# Reading the interface of a minibinder against a flavin reductase family protein

The target was a flavin reductase family protein from Victivallis, possibly a single domain of it.

Target sequence: MLGKRAKRPIGLDEFDAGIFSIWNRRRMLLTSGEFVTGMFNAMPVSSGFFGELWGVPAAVVFVRPQRRTFEFLEEYSTFTLCGFSDRKYQEVVEQLGSVSGRDVPDKIARAGLTPVAAKKVDAPIYREAELAVECTRLCRGKLDGRNFFLKSLVEEHYPDRDYHSFYIGRIEAVTGIGKYVKE

Starting minibinder, 64 residues: MSELEKLEIKVKDKKVAEYLKAMLRKEKEQTGEDREVVKQDDEYYYYASLDENGNVVISVEKKQ

The predicted pose of the binder on its target:
């Protein structure tokens, strides 16, 4: 009864992400860096993938080059993806808005988030998160306007040619509440 | 046996020490705990805590 709201380790065979709603309706917070030193940065993300590549469970995230989190993903080897309730996520987005160049830890605290050590990786997770997916980056790439078959996407989303880089990470651990567990 | 061989390392970086002190104060106020896990892997927990003189130390404990 009360234990269904408690977070627990979730095996990848039982992980139920709700793969469209988790990105589009329950936006994730992407964090890269190192909790022990306080050198970490977070940003909301509304795009991503969960799947498998190279025989391992994987997450793919997309970051534009002007975001400070891009610099952290280039420097640090791990990242986390944390999902929140709708209400909590709105509070987070309000505080983290356009955060380039600013001290992210202060804004995270103002959003009511408590960074804590992850189970397997150096980047922090958050006590208030309903879901935490811990990743080690494996590979990166960059979208290239020349590779778009539908050119209108370039005009619509990249008028300044600030194409997303993407990072493929191996999923090391998943922790979450019961709604992320298959029946 | 492993308790007798635990290592404690004083945090010398001033910025990191200040960050960890603030974290420990907040954790004590919110949960009553005197230490916090700041890193872990399959074998070890790494804890931050304050020594008798108020310095931040990192200690390592083997997981059960």
């Amino acid at each position: 009864m009360l234990g269904k709201r408690a977070k627990r380790p979730i095996g990848l065979d039982e992980f139920d992400a709700g793969i469209f709603s988790i990105w589009n309706r329950r936006r994730m917070l992407l964090t890269s860096g190192e909790f022990v030193t306080g050198m970490f940065n977070a940003m909301p993300v509304s795009s991503g993938f969960f799947g498998e590549l190279w025989g391992v469970p994987a997450a793919v995230v997309f970051v534009r080059p002007q975001r400070r989190t891009f610099e952290f993903l280039e420097e640090y080897s791990t990242f986390t993806l944390c999902g929140f309730s709708d209400r909590k996520y709105q509070e987070v987005v309000e505080q983290l808005g356009s955060v380039s160049g600013r001290d992210v830890p202060d804004k995270i605290a103002r959003a009511g988030l408590t960074p804590v050590a992850a189970k397997k990786v150096d980047a922090p997770i958050y006590r208030e998160a309903e879901l935490a997916v811990e990743c080690t980056r494996l590979c990166r790439g960059k979208l290239d306007g020349r590779n778009f078959f539908l050119k209108s996407l370039v005009e619509e989303h990249y008028p300044d040619r600030d194409y997303h880089s993407f990072y493929i990470g191996r999923i090391e651990a998943v922790t979450g509440i019961g709604k992320y567990v298959k029946e | 046996m492993s308790e007798l061989e635990k290592l404690e390392i004083k945090v010398k970086d001033k910025k990191v020490a200040e960050y960890l002190k603030a974290m420990l104060r907040k954790e004590k106020e919110q949960t009553g705990e005197d230490r916090e896990v700041v890193k872990q892997d399959d074998e070890y927990y790494y804890y931050a805590s304050l020594d008798e003189n108020g310095n931040v130390v990192i200690s390592v404990e083997k997981k059960q």

The site comprised the target's mostly helical F35–G38 stretch and its loop residues A118, K119, K120, D122 and R127. The binder approached them mainly through its second helix and first strand.

All structures and effects described here came from computational prediction, without experimental confirmation. A script chose the swaps, and each mutant was built on and compared with the incumbent, the best design so far. Residues belong to the binder unless marked as the target's.

## 1. Positions 19 and 27

Swapping Y to V at position 19 and E to H at position 27 gave a large predicted binding loss. On the second helix, Y19 had hydrogen-bonded to the backbone of target F35 and rested against target T37 and G38, while E27 formed a salt bridge with target R127. No reliable pose emerged, perhaps because both ring and charge were gone.

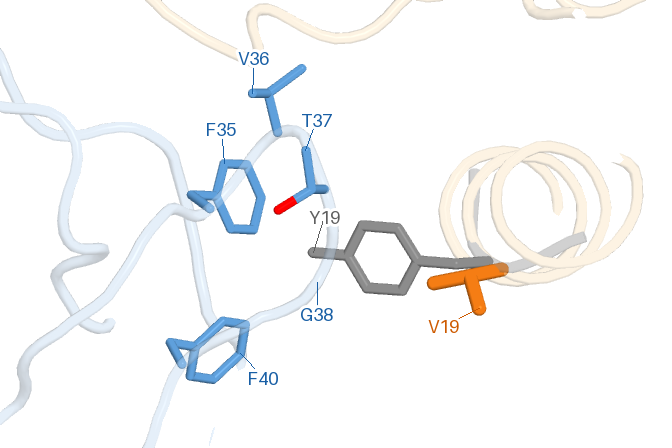
Y to V at position 19, overlaid on the earlier pose, with the old side chain gray, the new orange, and target F35–G38 and F40 blue. Dashes in these pictures mark polar contacts in a single prediction; the discussion ignores those that don't recur across predictions.

## 2. Positions 39 and 42

The mutant with K to Q at position 39 and D to N at position 42 was predicted to underperform the incumbent badly. Strand residue K39 and loop residue D42 had formed salt bridges with target D122 and K120, respectively. Neutral amides cannot replace those charges, which may explain why the binder could not be placed confidently.

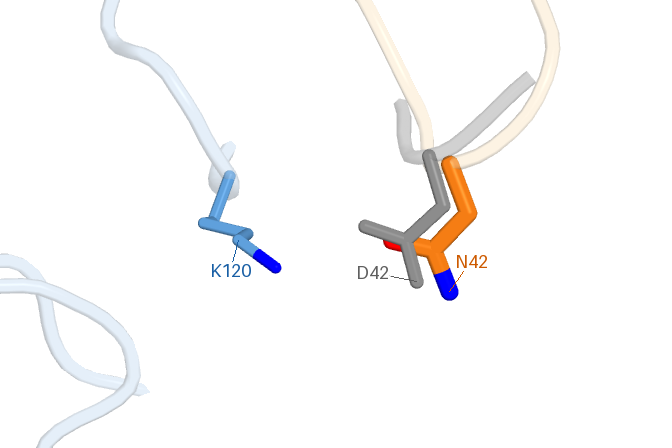
D to N at position 42, overlaid on the earlier pose beside target K120.

## 3. Positions 16 and 19

Swapping V to L at position 16 and Y to H at position 19 was expected to weaken binding. L16 preserved the contact with target T37. H19 still lay against target T37 and G38, but its backbone hydrogen bond moved from target F35 to G38, possibly a poorer arrangement.

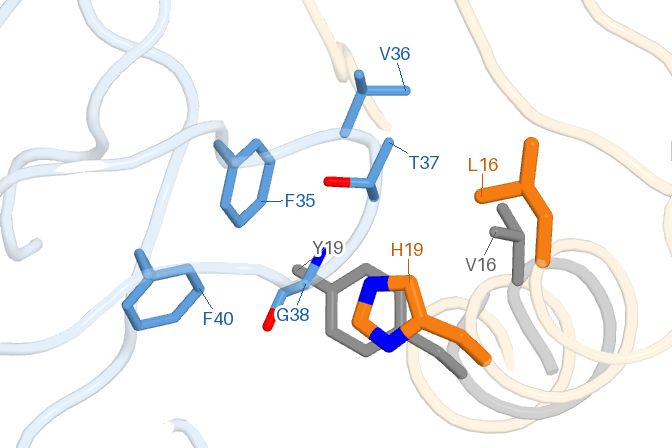
V to L at position 16 and Y to H at position 19, near target F35–G38.

## 4. Positions 27 and 39

Changing E to D at position 27 and K to R at position 39 left predicted affinity about level. The shorter D27 scarcely reached target R127, while R39 maintained the salt bridge with target D122. A full bridge at position 27 thus seemed dispensable here. The incumbent stayed.

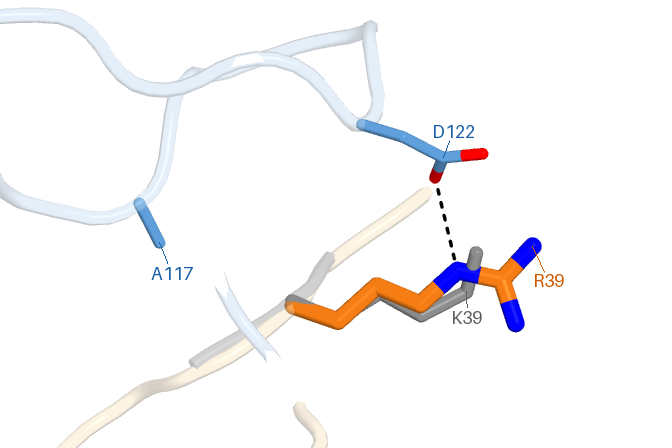
K to R at position 39, with target A117 and D122.

## 5. Positions 23 and 27

For M to K at position 23 and E to M at position 27, the computed outcome was a heavy loss. M23 had leaned on target F35, and E27 had paired with target R127. Placing a charge beside an aromatic ring while removing the acid may have hurt, but there was no trustworthy pose to inspect.

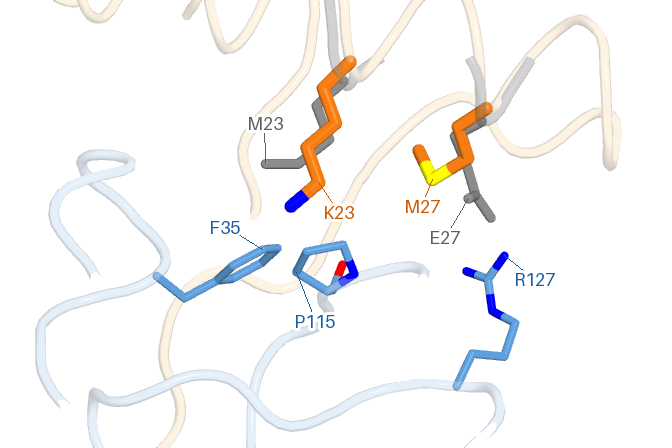
M to K at position 23 and E to M at position 27, overlaid on the earlier pose near target F35, P115 and R127.

## 6. Positions 19 and 20

With Y to S at position 19 and L to H at position 20, the mutant fell below the incumbent in prediction. The pose changed. Small S19 only grazed target F35, while H20 gained packing and a backbone hydrogen bond at target V36. These apparently could not make up for the missing tyrosine.

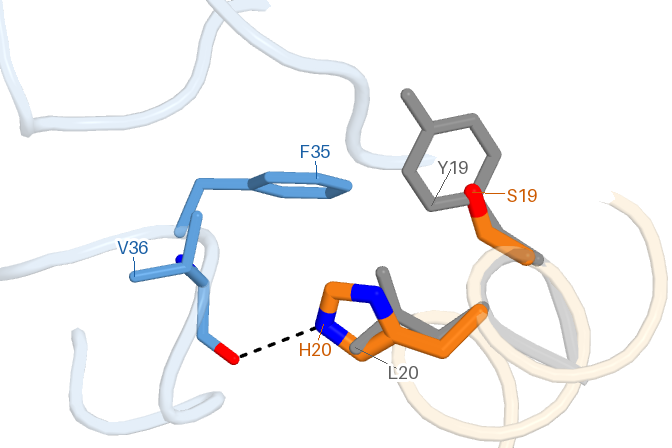
Y to S at position 19 and L to H at position 20 near target F35 and V36, with the old binder overlaid on the new pose.

## 7. Positions 19 and 40

Swapping Y to L at position 19 and Q to Y at position 40 was expected to weaken binding sharply. Y19 and Q40 had hydrogen-bonded to the target backbone at F35 and A118, respectively. Leucine's side chain cannot do this, and tyrosine is bulkier than glutamine. Either could explain the uncertain placement.

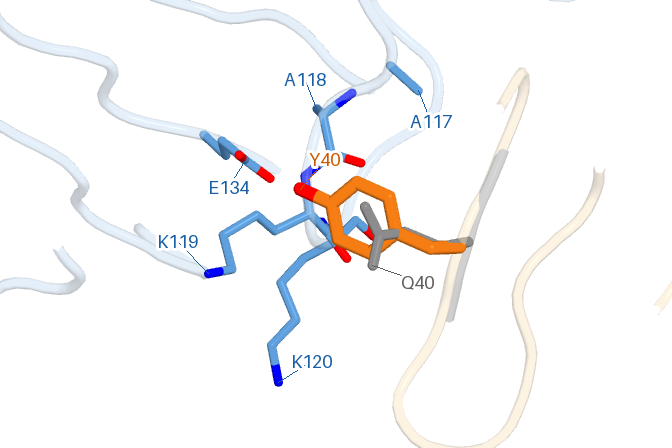
Q to Y at position 40, overlaid on the earlier pose near target A117–K120.

## 8. Positions 30 and 38

Changing Q to Y at position 30 and V to W at position 38 greatly reduced predicted affinity. Q30 had only brushed target R127, whereas V38 nestled against target F35 and V36. The large rings may have crowded the interface, though no dependable pose was available to show it.

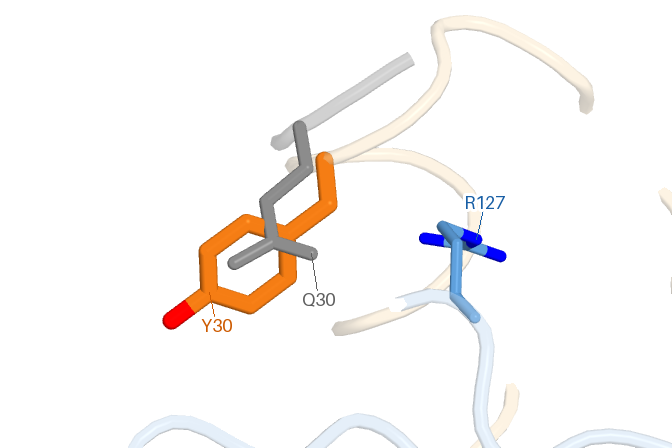
Q to Y at position 30, overlaid on the earlier pose beside target R127.

## 9. Position 41

The modelled outcome of D to R at position 41 was a large loss. D41, on the first strand, had no stable target contact, yet the mutant lacked a convincing pose. The contacts did not explain this.

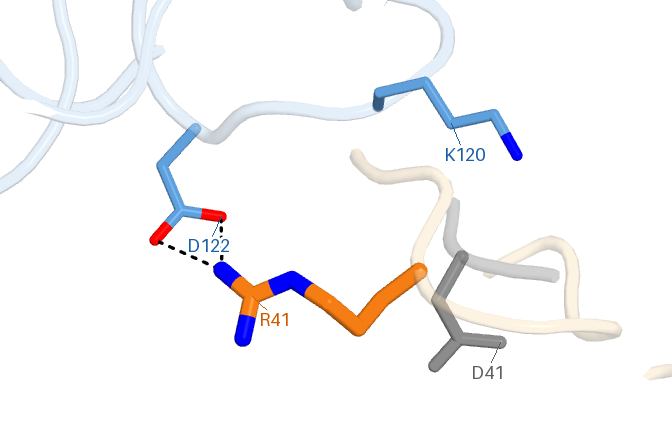
D to R at position 41, with target K120 and D122.

## 10. Position 36

The mutant with E to M at position 36 was predicted to outperform the incumbent by far, and replaced it. On the first strand, E36 had skimmed target P115, V116 and R127. M36 made no steady contact, but Y19 gained packing against target F35, and Q30 a hydrogen bond to target T114. Removing a charge near nonpolar residues may have let the interface settle.

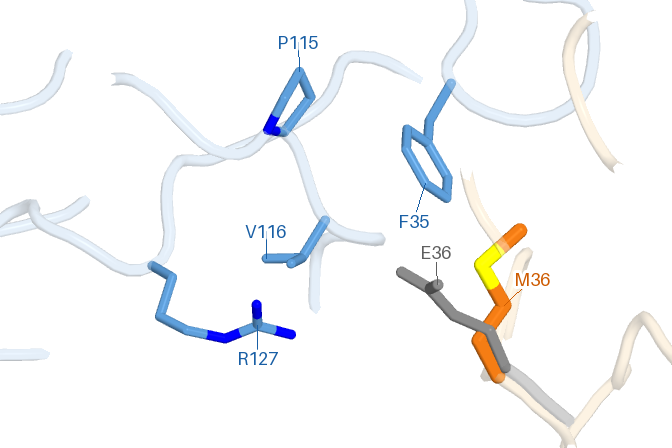
E to M at position 36, with target F35, P115, V116 and R127.

## 11. Positions 20 and 39

Swapping L to F at position 20 and K to R at position 39 was expected to weaken binding greatly. F20 pressed against target V36, Q30 gained packing against target T114, and R39 bridged to target D122, which the incumbent's K39 now scarcely reached. However, V16 lost target T37. Since R39 had appeared harmless in mutant 4, phenylalanine's bulk was the likelier cause.

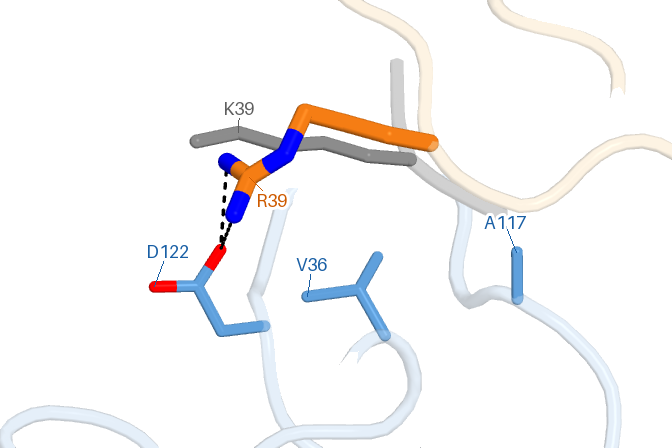
K to R at position 39, with target V36, A117 and D122.

## 12. Position 39

Changing K to N at position 39 lowered predicted affinity. Both side chains made only glancing contact with target A117 and D122, so the contacts offered no explanation. Lysine may have supplied a longer-range attraction to the aspartate.

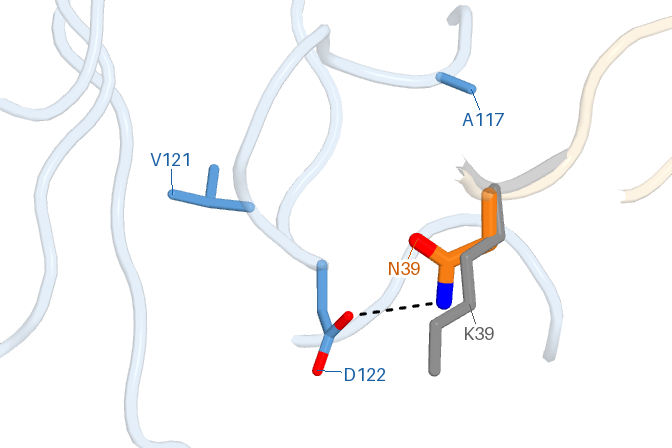
K to N at position 39, with target A117, V121 and D122.

## 13. Positions 27 and 40

For E to L at position 27 and Q to N at position 40, the predicted binding outcome was a loss. N40 preserved glutamine's contacts, but L27 gave up the salt bridge with target R127. Although M36 gained target F35, Y19 lost its packing there and Q30 its hydrogen bond to target T114, suggesting a less well-seated helix.

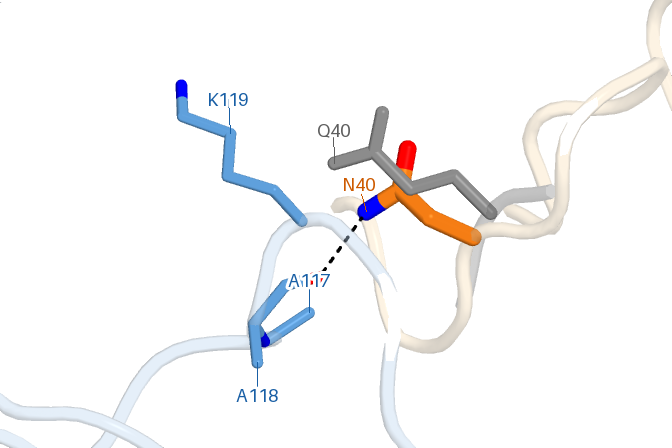
Q to N at position 40, with target A117–K119.

## 14. Positions 19 and 26

With Y to W at position 19 and K to I at position 26, the mutant beat the incumbent in prediction and succeeded it. W19 retained tyrosine's contacts and also reached target F40, G101 and R102. I26 touched target T114 less than K26 had, while Q30 gained packing there and M23 met target P115. The broader ring plausibly helped, though neither swap was tested alone.

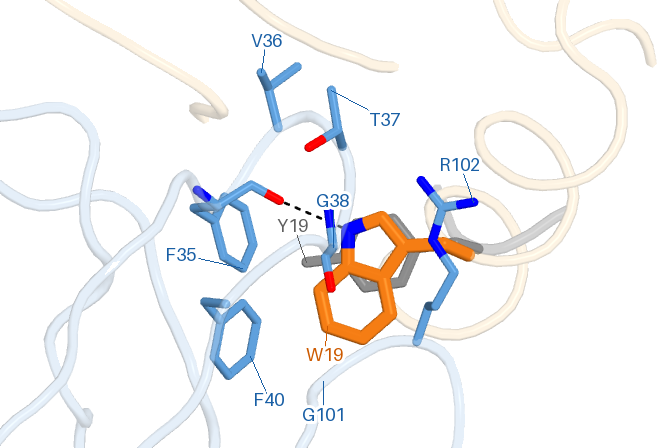
Y to W at position 19, with target F35–G38, F40, G101 and R102.

## 15. Positions 9 and 41

Swapping I to E at position 9 and D to R at position 41 was expected to strengthen binding, and both swaps were kept. Neither position held a steady target contact before or after. On the first helix, L7 gained target V36 and K10 a salt bridge with target E34, while M23 lost target F35 and D42 its bridge to target K120. The effect seemed indirect, and the contrast with mutant 9 suggested that R41's effect depended on its surroundings.

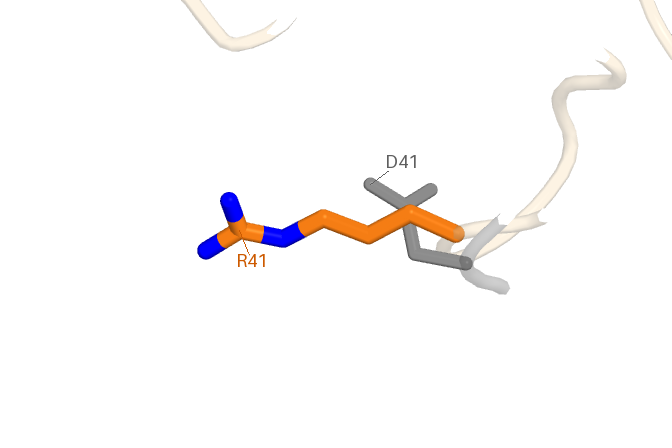
D to R at position 41, with no target residue close enough to draw.

## 16. Positions 20 and 37

Changing L to I at position 20 and V to L at position 37 hardly altered predicted affinity. I20 and L37 firmed up marginal contacts with target V36 and A117, respectively, and K10 reached target T37. The extra packing brought no clear benefit, so the incumbent stayed.

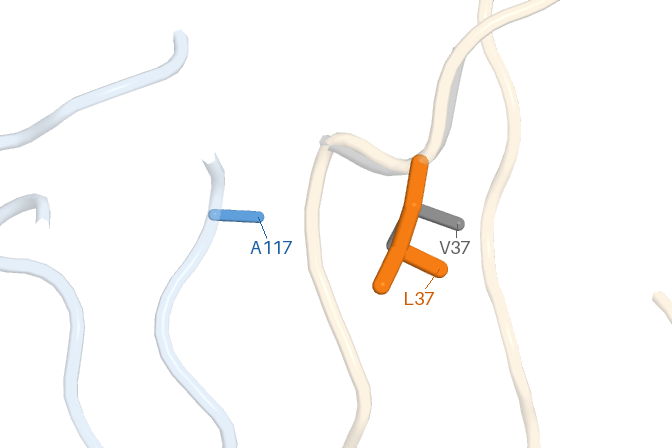
V to L at position 37, with target A117.

## What this target wants from a binder

Mutant 15 was the best overall, predicted to be far better than the start. It carried E9, W19, I26, M36 and R41.

Final sequence: MSELEKLEEKVKDKKVAEWLKAMLRIEKEQTGEDRMVVKQRDEYYYYASLDENGNVVISVEKKQ

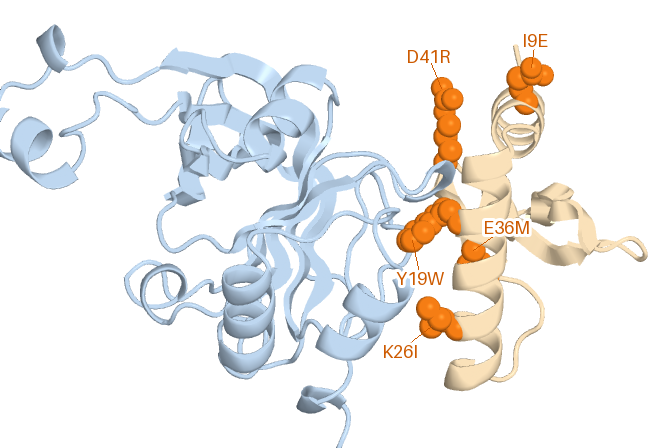
The final complex, with the target pale blue, the binder pale orange and side chains changed from the start as orange spheres.

The predictions favored nonpolar cover around target F35–T37, finally supplied by L7, V16, W19, M36 and V38, with M23 against target P115. Position 19 did best as a large aromatic able to hydrogen-bond to the backbone of target F35. Methionine in place of glutamate at position 36 was the only gain traced to a single swap.

Around that patch, the favored design matched charges: K10 with target E34, E27 with target R127, and K39 with target D122. Q30 added hydrogen bonds to target T114 and R127, and Q40 rested against target K119.

The predictions argued against shrinking position 19, removing the acid at 27 or the positive charge at 39, and placing rings at 20, 30, 38 or 40. Of these warnings, only the one at position 39 was supported by an isolated swap.